# Side-chain swaps in a minibinder for ribosomal protein uL11

The target is the bacterial large ribosomal subunit protein uL11.

Target sequence: MAKKITRTMKIMAMGGAASPAKLGQKLGPYGIGAKFCQDFNAKTGDRRDELVPCVLTIYEDKTFEIVLKTSPVTYLLKKATGIEKGSSGKTAVAHISKDEVKKIAEYKLPDLNVDSLDAAIRSVEGTAKSMGIIVD

Starting binder: GEEESDEEIRRRLQGLADLGAFLRWWARDDENGDGDDDDEADEFAARFAADFEAMLAALSPRERRLFREVLRAMPRY

The predicted pose of the binder on its target:
Amino acid sequence: MAKKITRTMKIMAMGGAASPAKLGQKLGPYGIGAKFCQDFNAKTGDRRDELVPCVLTIYEDKTFEIVLKTSPVTYLLKKATGIEKGSSGKTAVAHISKDEVKKIAEYKLPDLNVDSLDAAIRSVEGTAKSMGIIVD
Amino acid sequence: GEEESDEEIRRRLQGLADLGAFLRWWARDDENGDGDDDDEADEFAARFAADFEAMLAALSPRERRLFREVLRAMPRY
């Protein structure tokens, strides 16, 4: 028999850092808050300091499924260069290394509509350029 | 100089289209649209939306035309 879905919801939490204190109001009615945090943190322990969007599906028997997604390329670029905290003005020149661009491209490759890693790298480089980030 | 090809422009617009696809996903009304009160997620979403609007506003007419094609082709989130 197929399980009956009670609820589907969208969650964004920092990798490895989901806590019942932060998610208790959202998950408390379903009685799964502690188990969700344990499972999410186990699956995202290697993504610390990264925002991780996900889809949570909750079933009538109090089981659930998590589908992890990736944050937008623009967010990843801001995080890597520190622009997010740059309230000191937009004239600050931001730099990102080609190695870091490659890491982002490898990570995002399945989610980008491109046919090779080289194309993904050029896409991330182009996005950085559009944001005023110098790739060196 | 030499003009950037349409393919080169589409490639560098993939990141903006990725952001646009994310925002469409986050805004989509589904059965759990519900009034969940997640202040942290809302703050991230608002910052993403501001980034999207700023980058979109900076596009030339040619870039905007190509952007619509790229966004339409993005996988659903």
């Amino acid at each position: 028999m197929a399980k009956k879905i009670t609820r589907t919801m969208k969650i964004m939490a920092m990798g490895g850092a989901a806590s019942p204190a932060k998610l208790g109001q959202k998950l408390g009615p379903y009685g799964i808050g502690a188990k969700f945090c344990q499972d999410f943190n186990a699956k995202t322990g290697d993504r610390r300091d990264e925002l991780v969007p996900c889809v949570l599906t909750i079933y009538e028997d109090k089981t659930f499924e998590i589908v992890l997604k990736t944050s937008p390329v623009t967010y990843l670029l801001k995080k890597a260069t520190g622009i997010e905290k740059g309230s000191s003005g937009k004239t600050a020149v931001a730099h990102i290394s080609k190695d870091e661009v490659k890491k982002i491209a490898e990570y995002k490759l399945p989610d980008l509509n491109v046919d090779s890693l080289d194309a993904a790298i050029r896409s991330v480089e182009g996005t950085a350029k559009s944001m005023g980030i110098i790739v060196d | 100089g030499e003009e950037e090809s349409d393919e080169e422009i589409r490639r560098r617009l993939q990141g903006l289209a990725d952001l646009g696809a994310f925002l469409r996903w986050w805004a989509r009304d589904d059965e759990n649209g519900d009034g969940d009160d997640d202040d942290e997620a809302d703050e991230f979403a608002a910052r993403f939306a501001a980034d999207f609007e700023a980058m979109l506003a900076a596009l030339s007419p040619r870039e905007r035309r190509l952007f619509r094609e790229v966004l339409r082709a993005m996988p659903r989130y």

None of these binders has been made or assayed, so every structure and every effect on binding is a prediction.

1. A27V is predicted to be harmless. The binder's A27, in helix 1, only grazes target K10, and the larger valine finds no lasting partner, so its extra bulk apparently goes unused. The parent, meaning the best design so far, remains the starting binder.

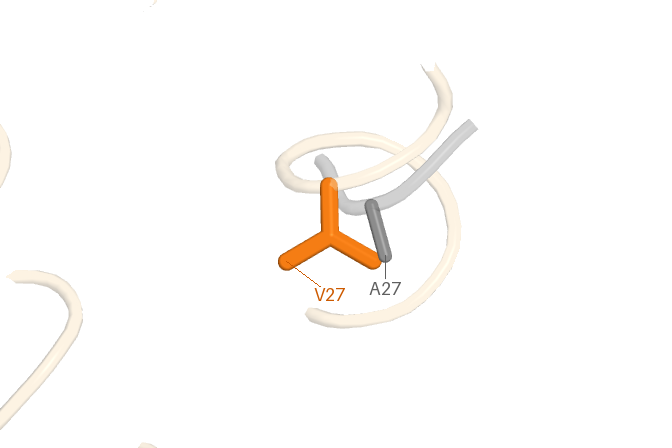
A27V, with the old side chain in gray and the new one in orange; target residues, blue in these close-ups, are too distant to appear here. Dashes in these pictures mark polar contacts in a single prediction; the discussion ignores those that don't recur across predictions.

2. For E31D, the prediction is a harmless swap. The binder's loop glutamate donates little bulk to the interface but forms a hydrogen bond with the backbone of target T8, whereas the shorter aspartate just brushes R7 and T8. That bond seems dispensable, and the parent stays.

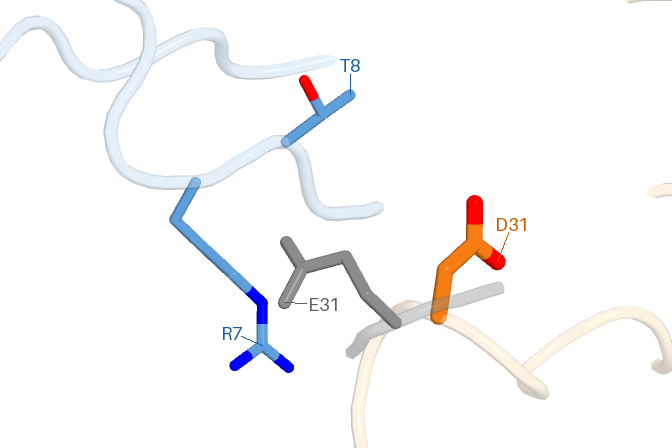
E31D beside target R7 and T8.

3. R65P is expected to be harmless. Neither residue holds on to the target from this position in binder helix 3. Proline can disturb a helix, but any such cost does not show here, and the swap is not kept.

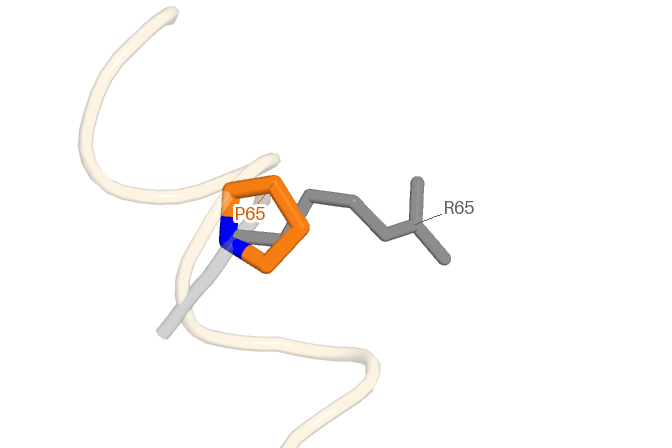
R65P, with no target residue near enough to draw.

4. F44W is predicted to be helpful. In binder helix 2, phenylalanine lies against target M14 and L51. Tryptophan keeps L51, gives up M14 and reaches M12 and Y75. Its broader ring probably covers this hydrophobic patch more fully, and the design becomes the parent.

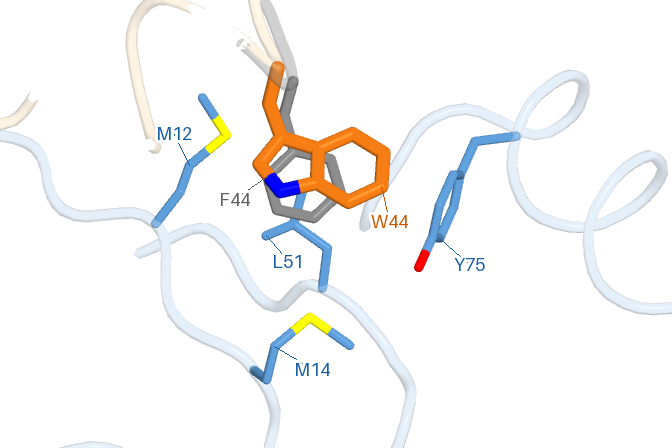
F44W with target M12, M14, L51 and Y75.

5. W44M comes out as harmful in the prediction. Methionine still meets target L51 and Y75 but loses M12. Hydrophobic character alone does not seem to replace the wide, rigid tryptophan ring, so the binder keeps W44.

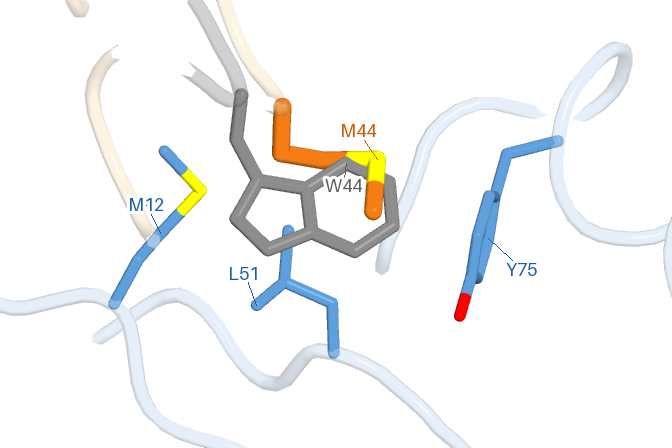
W44M with target M12, L51 and Y75.

6. D29M is predicted to be harmful. The binder's loop aspartate has no regular partner, while methionine settles against target K10 and V55, and binder D37 gains a salt bridge to K10. However, binder W25 and R28 lose their backbone hydrogen bonds to K10, and W25 leaves target P53. The cost may lie in this rearrangement rather than in methionine itself. The swap is dropped.

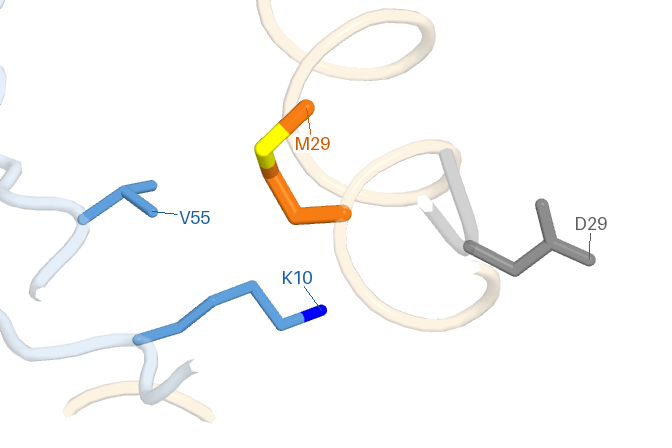
D29M near target K10 and V55, with the old binder superimposed on the new pose.

7. The computed effect of A41L is harmful. Both alanine and leucine touch target M12 from binder helix 2, but with leucine the binder's W25 loses target V55 and K69, and its W26 no longer rests against K10. The larger side chain plausibly crowds the site and shifts these tryptophans, so A41 stays.

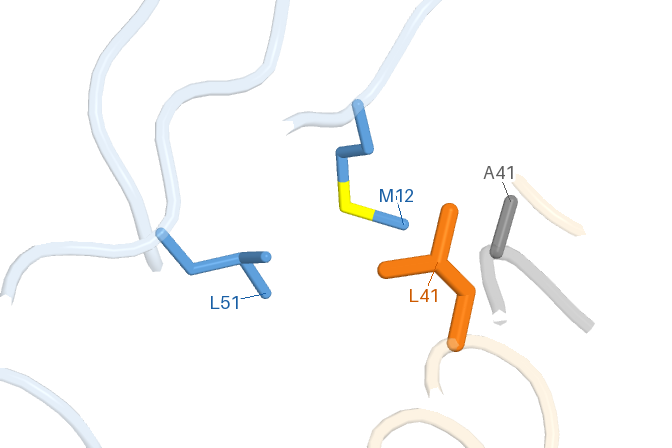
A41L beside target M12 and L51.

8. R12H is predicted to be harmless. Arginine and histidine both lie against target G126 from binder helix 1, a contact that appears not to need arginine's length or charge. Elsewhere, binder Y77 gains a hydrogen bond to target K108 while W25 leaves K69. The parent is retained.

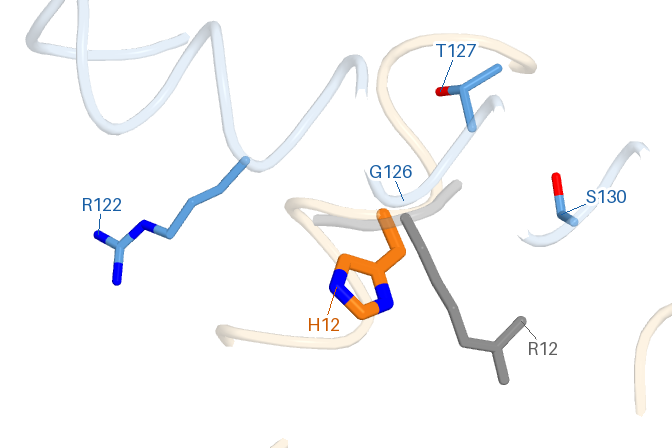
R12H with target R122, G126, T127 and S130.

9. With F22M, the predicted effect is harmful. The phenylalanine in binder helix 1 spans target M12, P53 and P72. Methionine misses P53, and binder A41 also loses touch with M12. A flat aromatic face suits proline rings, which may be why a flexible chain serves less well. F22 is kept.

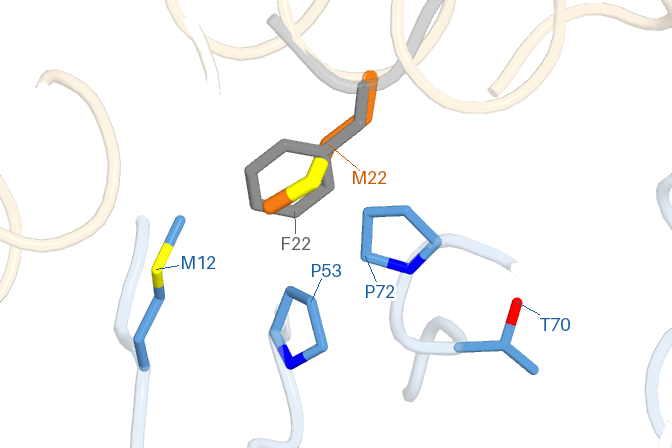
F22M among target M12, P53, T70 and P72.

10. A41G is modelled as harmless. Without the methyl group, the binder has only a faint contact with target M12 at this position, and its D38 now touches target K26. Taken with A41L, this suggests that position 41 needs to be small more than it needs to touch M12. The parent keeps alanine.

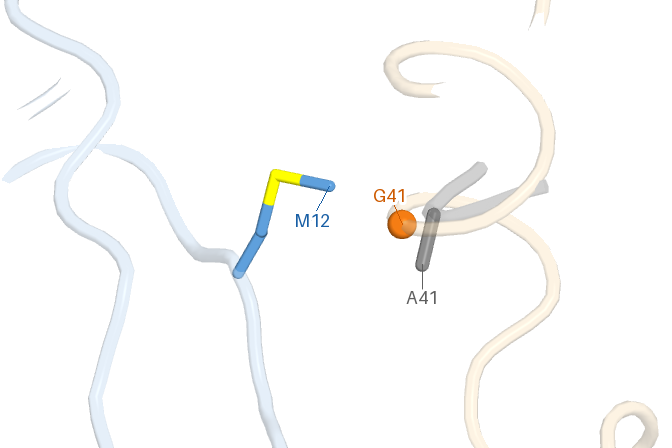
A41G beside target M12.

11. R12K is expected to be harmless. Lysine preserves the positive charge and rests against target G126 as arginine does. Since histidine serves about equally well, this binder position seems undemanding, and the parent is unchanged.

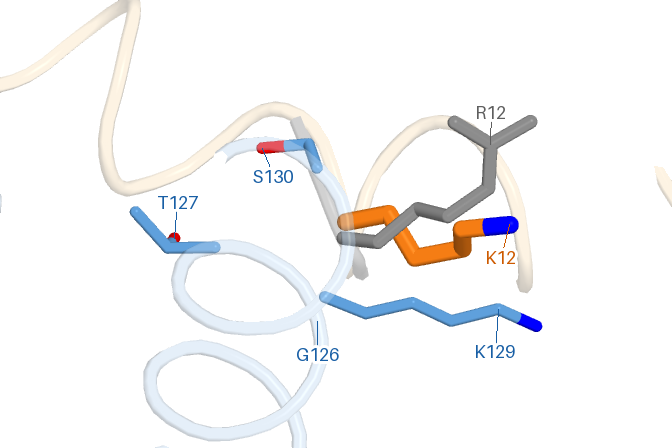
R12K with target G126, T127, K129 and S130.

12. The prediction for R11I is that it is helpful. The arginine in binder helix 1 lies against target R122 and S123, bringing its positive charge close to that of R122. Isoleucine touches the same residues without the charge, and its backbone hydrogen-bonds to S123, as the starting binder's did. Relief of repulsion is the likely benefit. The new parent carries F44W+R11I.

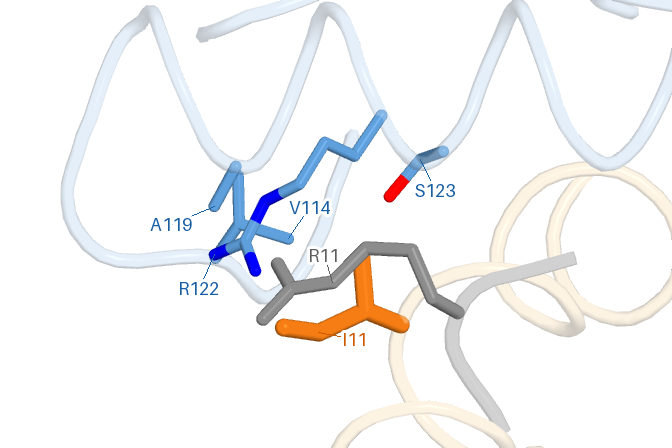
R11I with target V114, A119, R122 and S123.

13. G15L is predicted to be very harmful. Glycine lets binder helix 1 approach closely and form a backbone hydrogen bond to target T127. Leucine pushes in among target V73, K108, L112, S123 and V124, and the backbone bond moves to S123. Meanwhile binder I11 and Q14 lose their packing against S123, and Q14 against N113 too. The new contacts probably reflect a wedge that unseats the helix, so G15 stays.

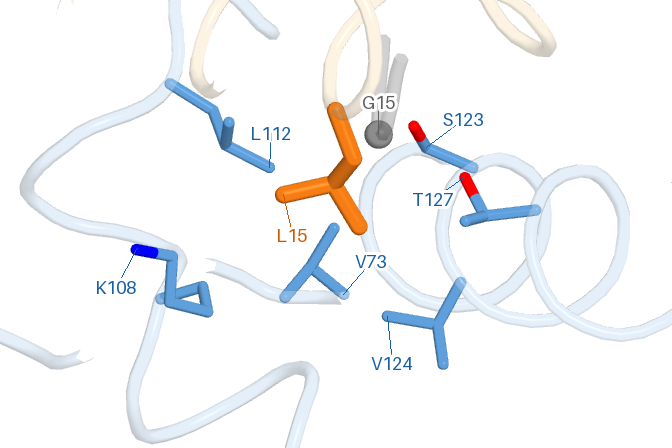
G15L among target V73, K108, L112, S123, V124 and T127.

14. D29M, now made in the parent carrying I11, is predicted to be harmless. This time methionine stays clear of the target, as aspartate does, and the bonds to target K10 are undisturbed. That fits the idea that the earlier penalty came from rearrangement, though the contacts do not explain why the loop behaves differently. The swap is left out.

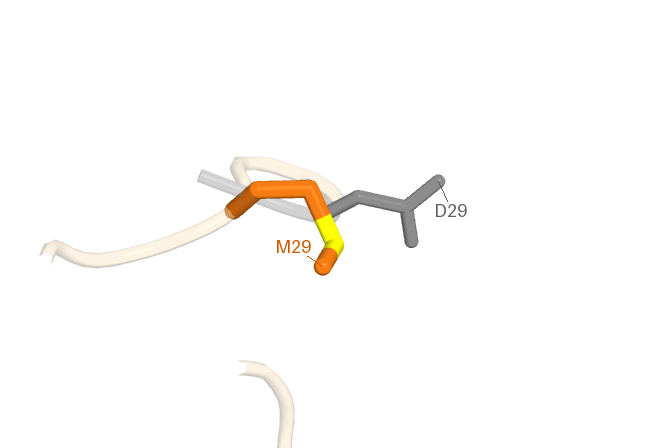
D29M, with no target residue within drawing range.

15. A73R is harmless according to the prediction. This residue of binder helix 3 forms a backbone hydrogen bond to target N113 with either side chain. Arginine adds no contact of its own, which presumably explains the lack of effect, and the parent stands.

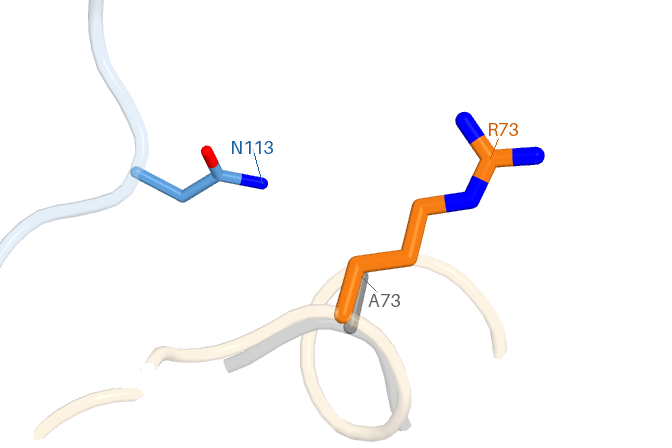
A73R beside target N113.

16. M55W is predicted to be harmful. Methionine in binder helix 2 nestles against target T74 and M131. Tryptophan keeps T74 but trades M131 for the polar T127 and S130, while binder W25 loses its contact with target K69 and Y77 its backbone hydrogen bond there. The rigid ring seems a poorer fit than the pliable chain, so M55 is retained.

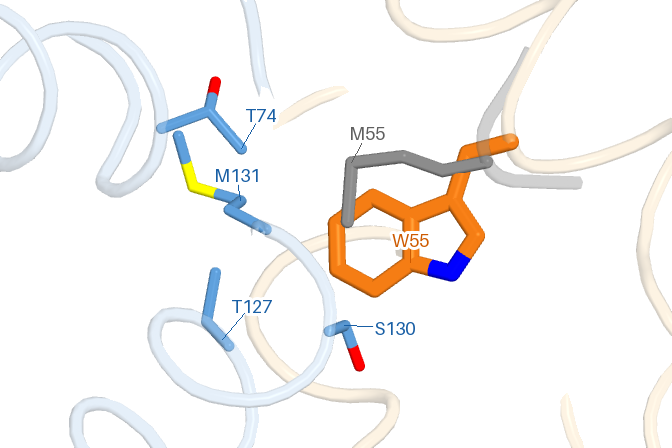
M55W with target T74, T127, S130 and M131.

17. For A54S, the expected effect is harmless. Neither alanine nor serine engages the target from this position in binder helix 2, so the added hydroxyl has no evident partner there. The swap is not carried forward.

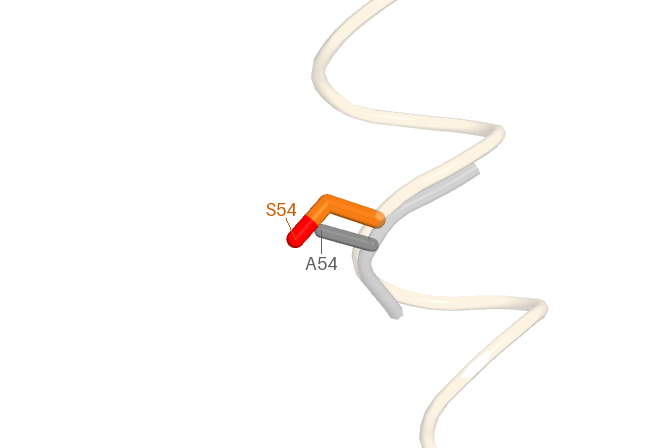
A54S, with no target residue close enough to show.

The best design is F44W+R11I, which is predicted to bind better than the starting binder and has a confidently modelled interface.

Final binder: GEEESDEEIRIRLQGLADLGAFLRWWARDDENGDGDDDDEADEWAARFAADFEAMLAALSPRERRLFREVLRAMPRY

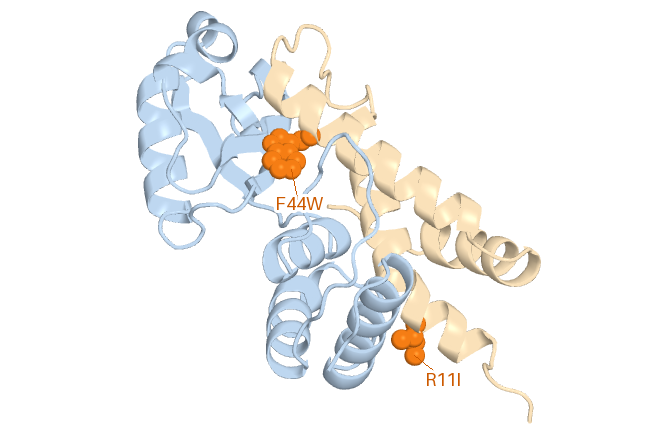
The final complex, with the target in pale blue, the binder in pale orange and the changed side chains as orange spheres.

The predictions favor a binder that covers the target's hydrophobic surface around M12, L51, P53, P72 and Y75 with aromatic rings. Tryptophan does best of the residues tried at binder position 44, and phenylalanine outdoes methionine at 22. Binder F48, W25 and W26 extend this cover, although they were not varied. At binder position 55, against target T74 and M131, flexible methionine is preferred to tryptophan.

Close approaches call for small residues: glycine at binder position 15, and alanine or glycine at 41. Beside target R122, binder position 11 does better with uncharged, hydrophobic isoleucine than with arginine. The final model also holds salt bridges from binder D18, D38, E40 and D51 to target K108, K26, K22 and K78, respectively, though no swap tests their worth.

Binder positions 12, 27, 31, 54, 65 and 73 tolerate the swaps tried without predicted gain. The things to avoid are bulk at the close approaches, a positive charge facing target R122, loss of the rings at binder positions 22 and 44, and new contacts that come at the expense of the backbone hydrogen bonds to target K10 and T127.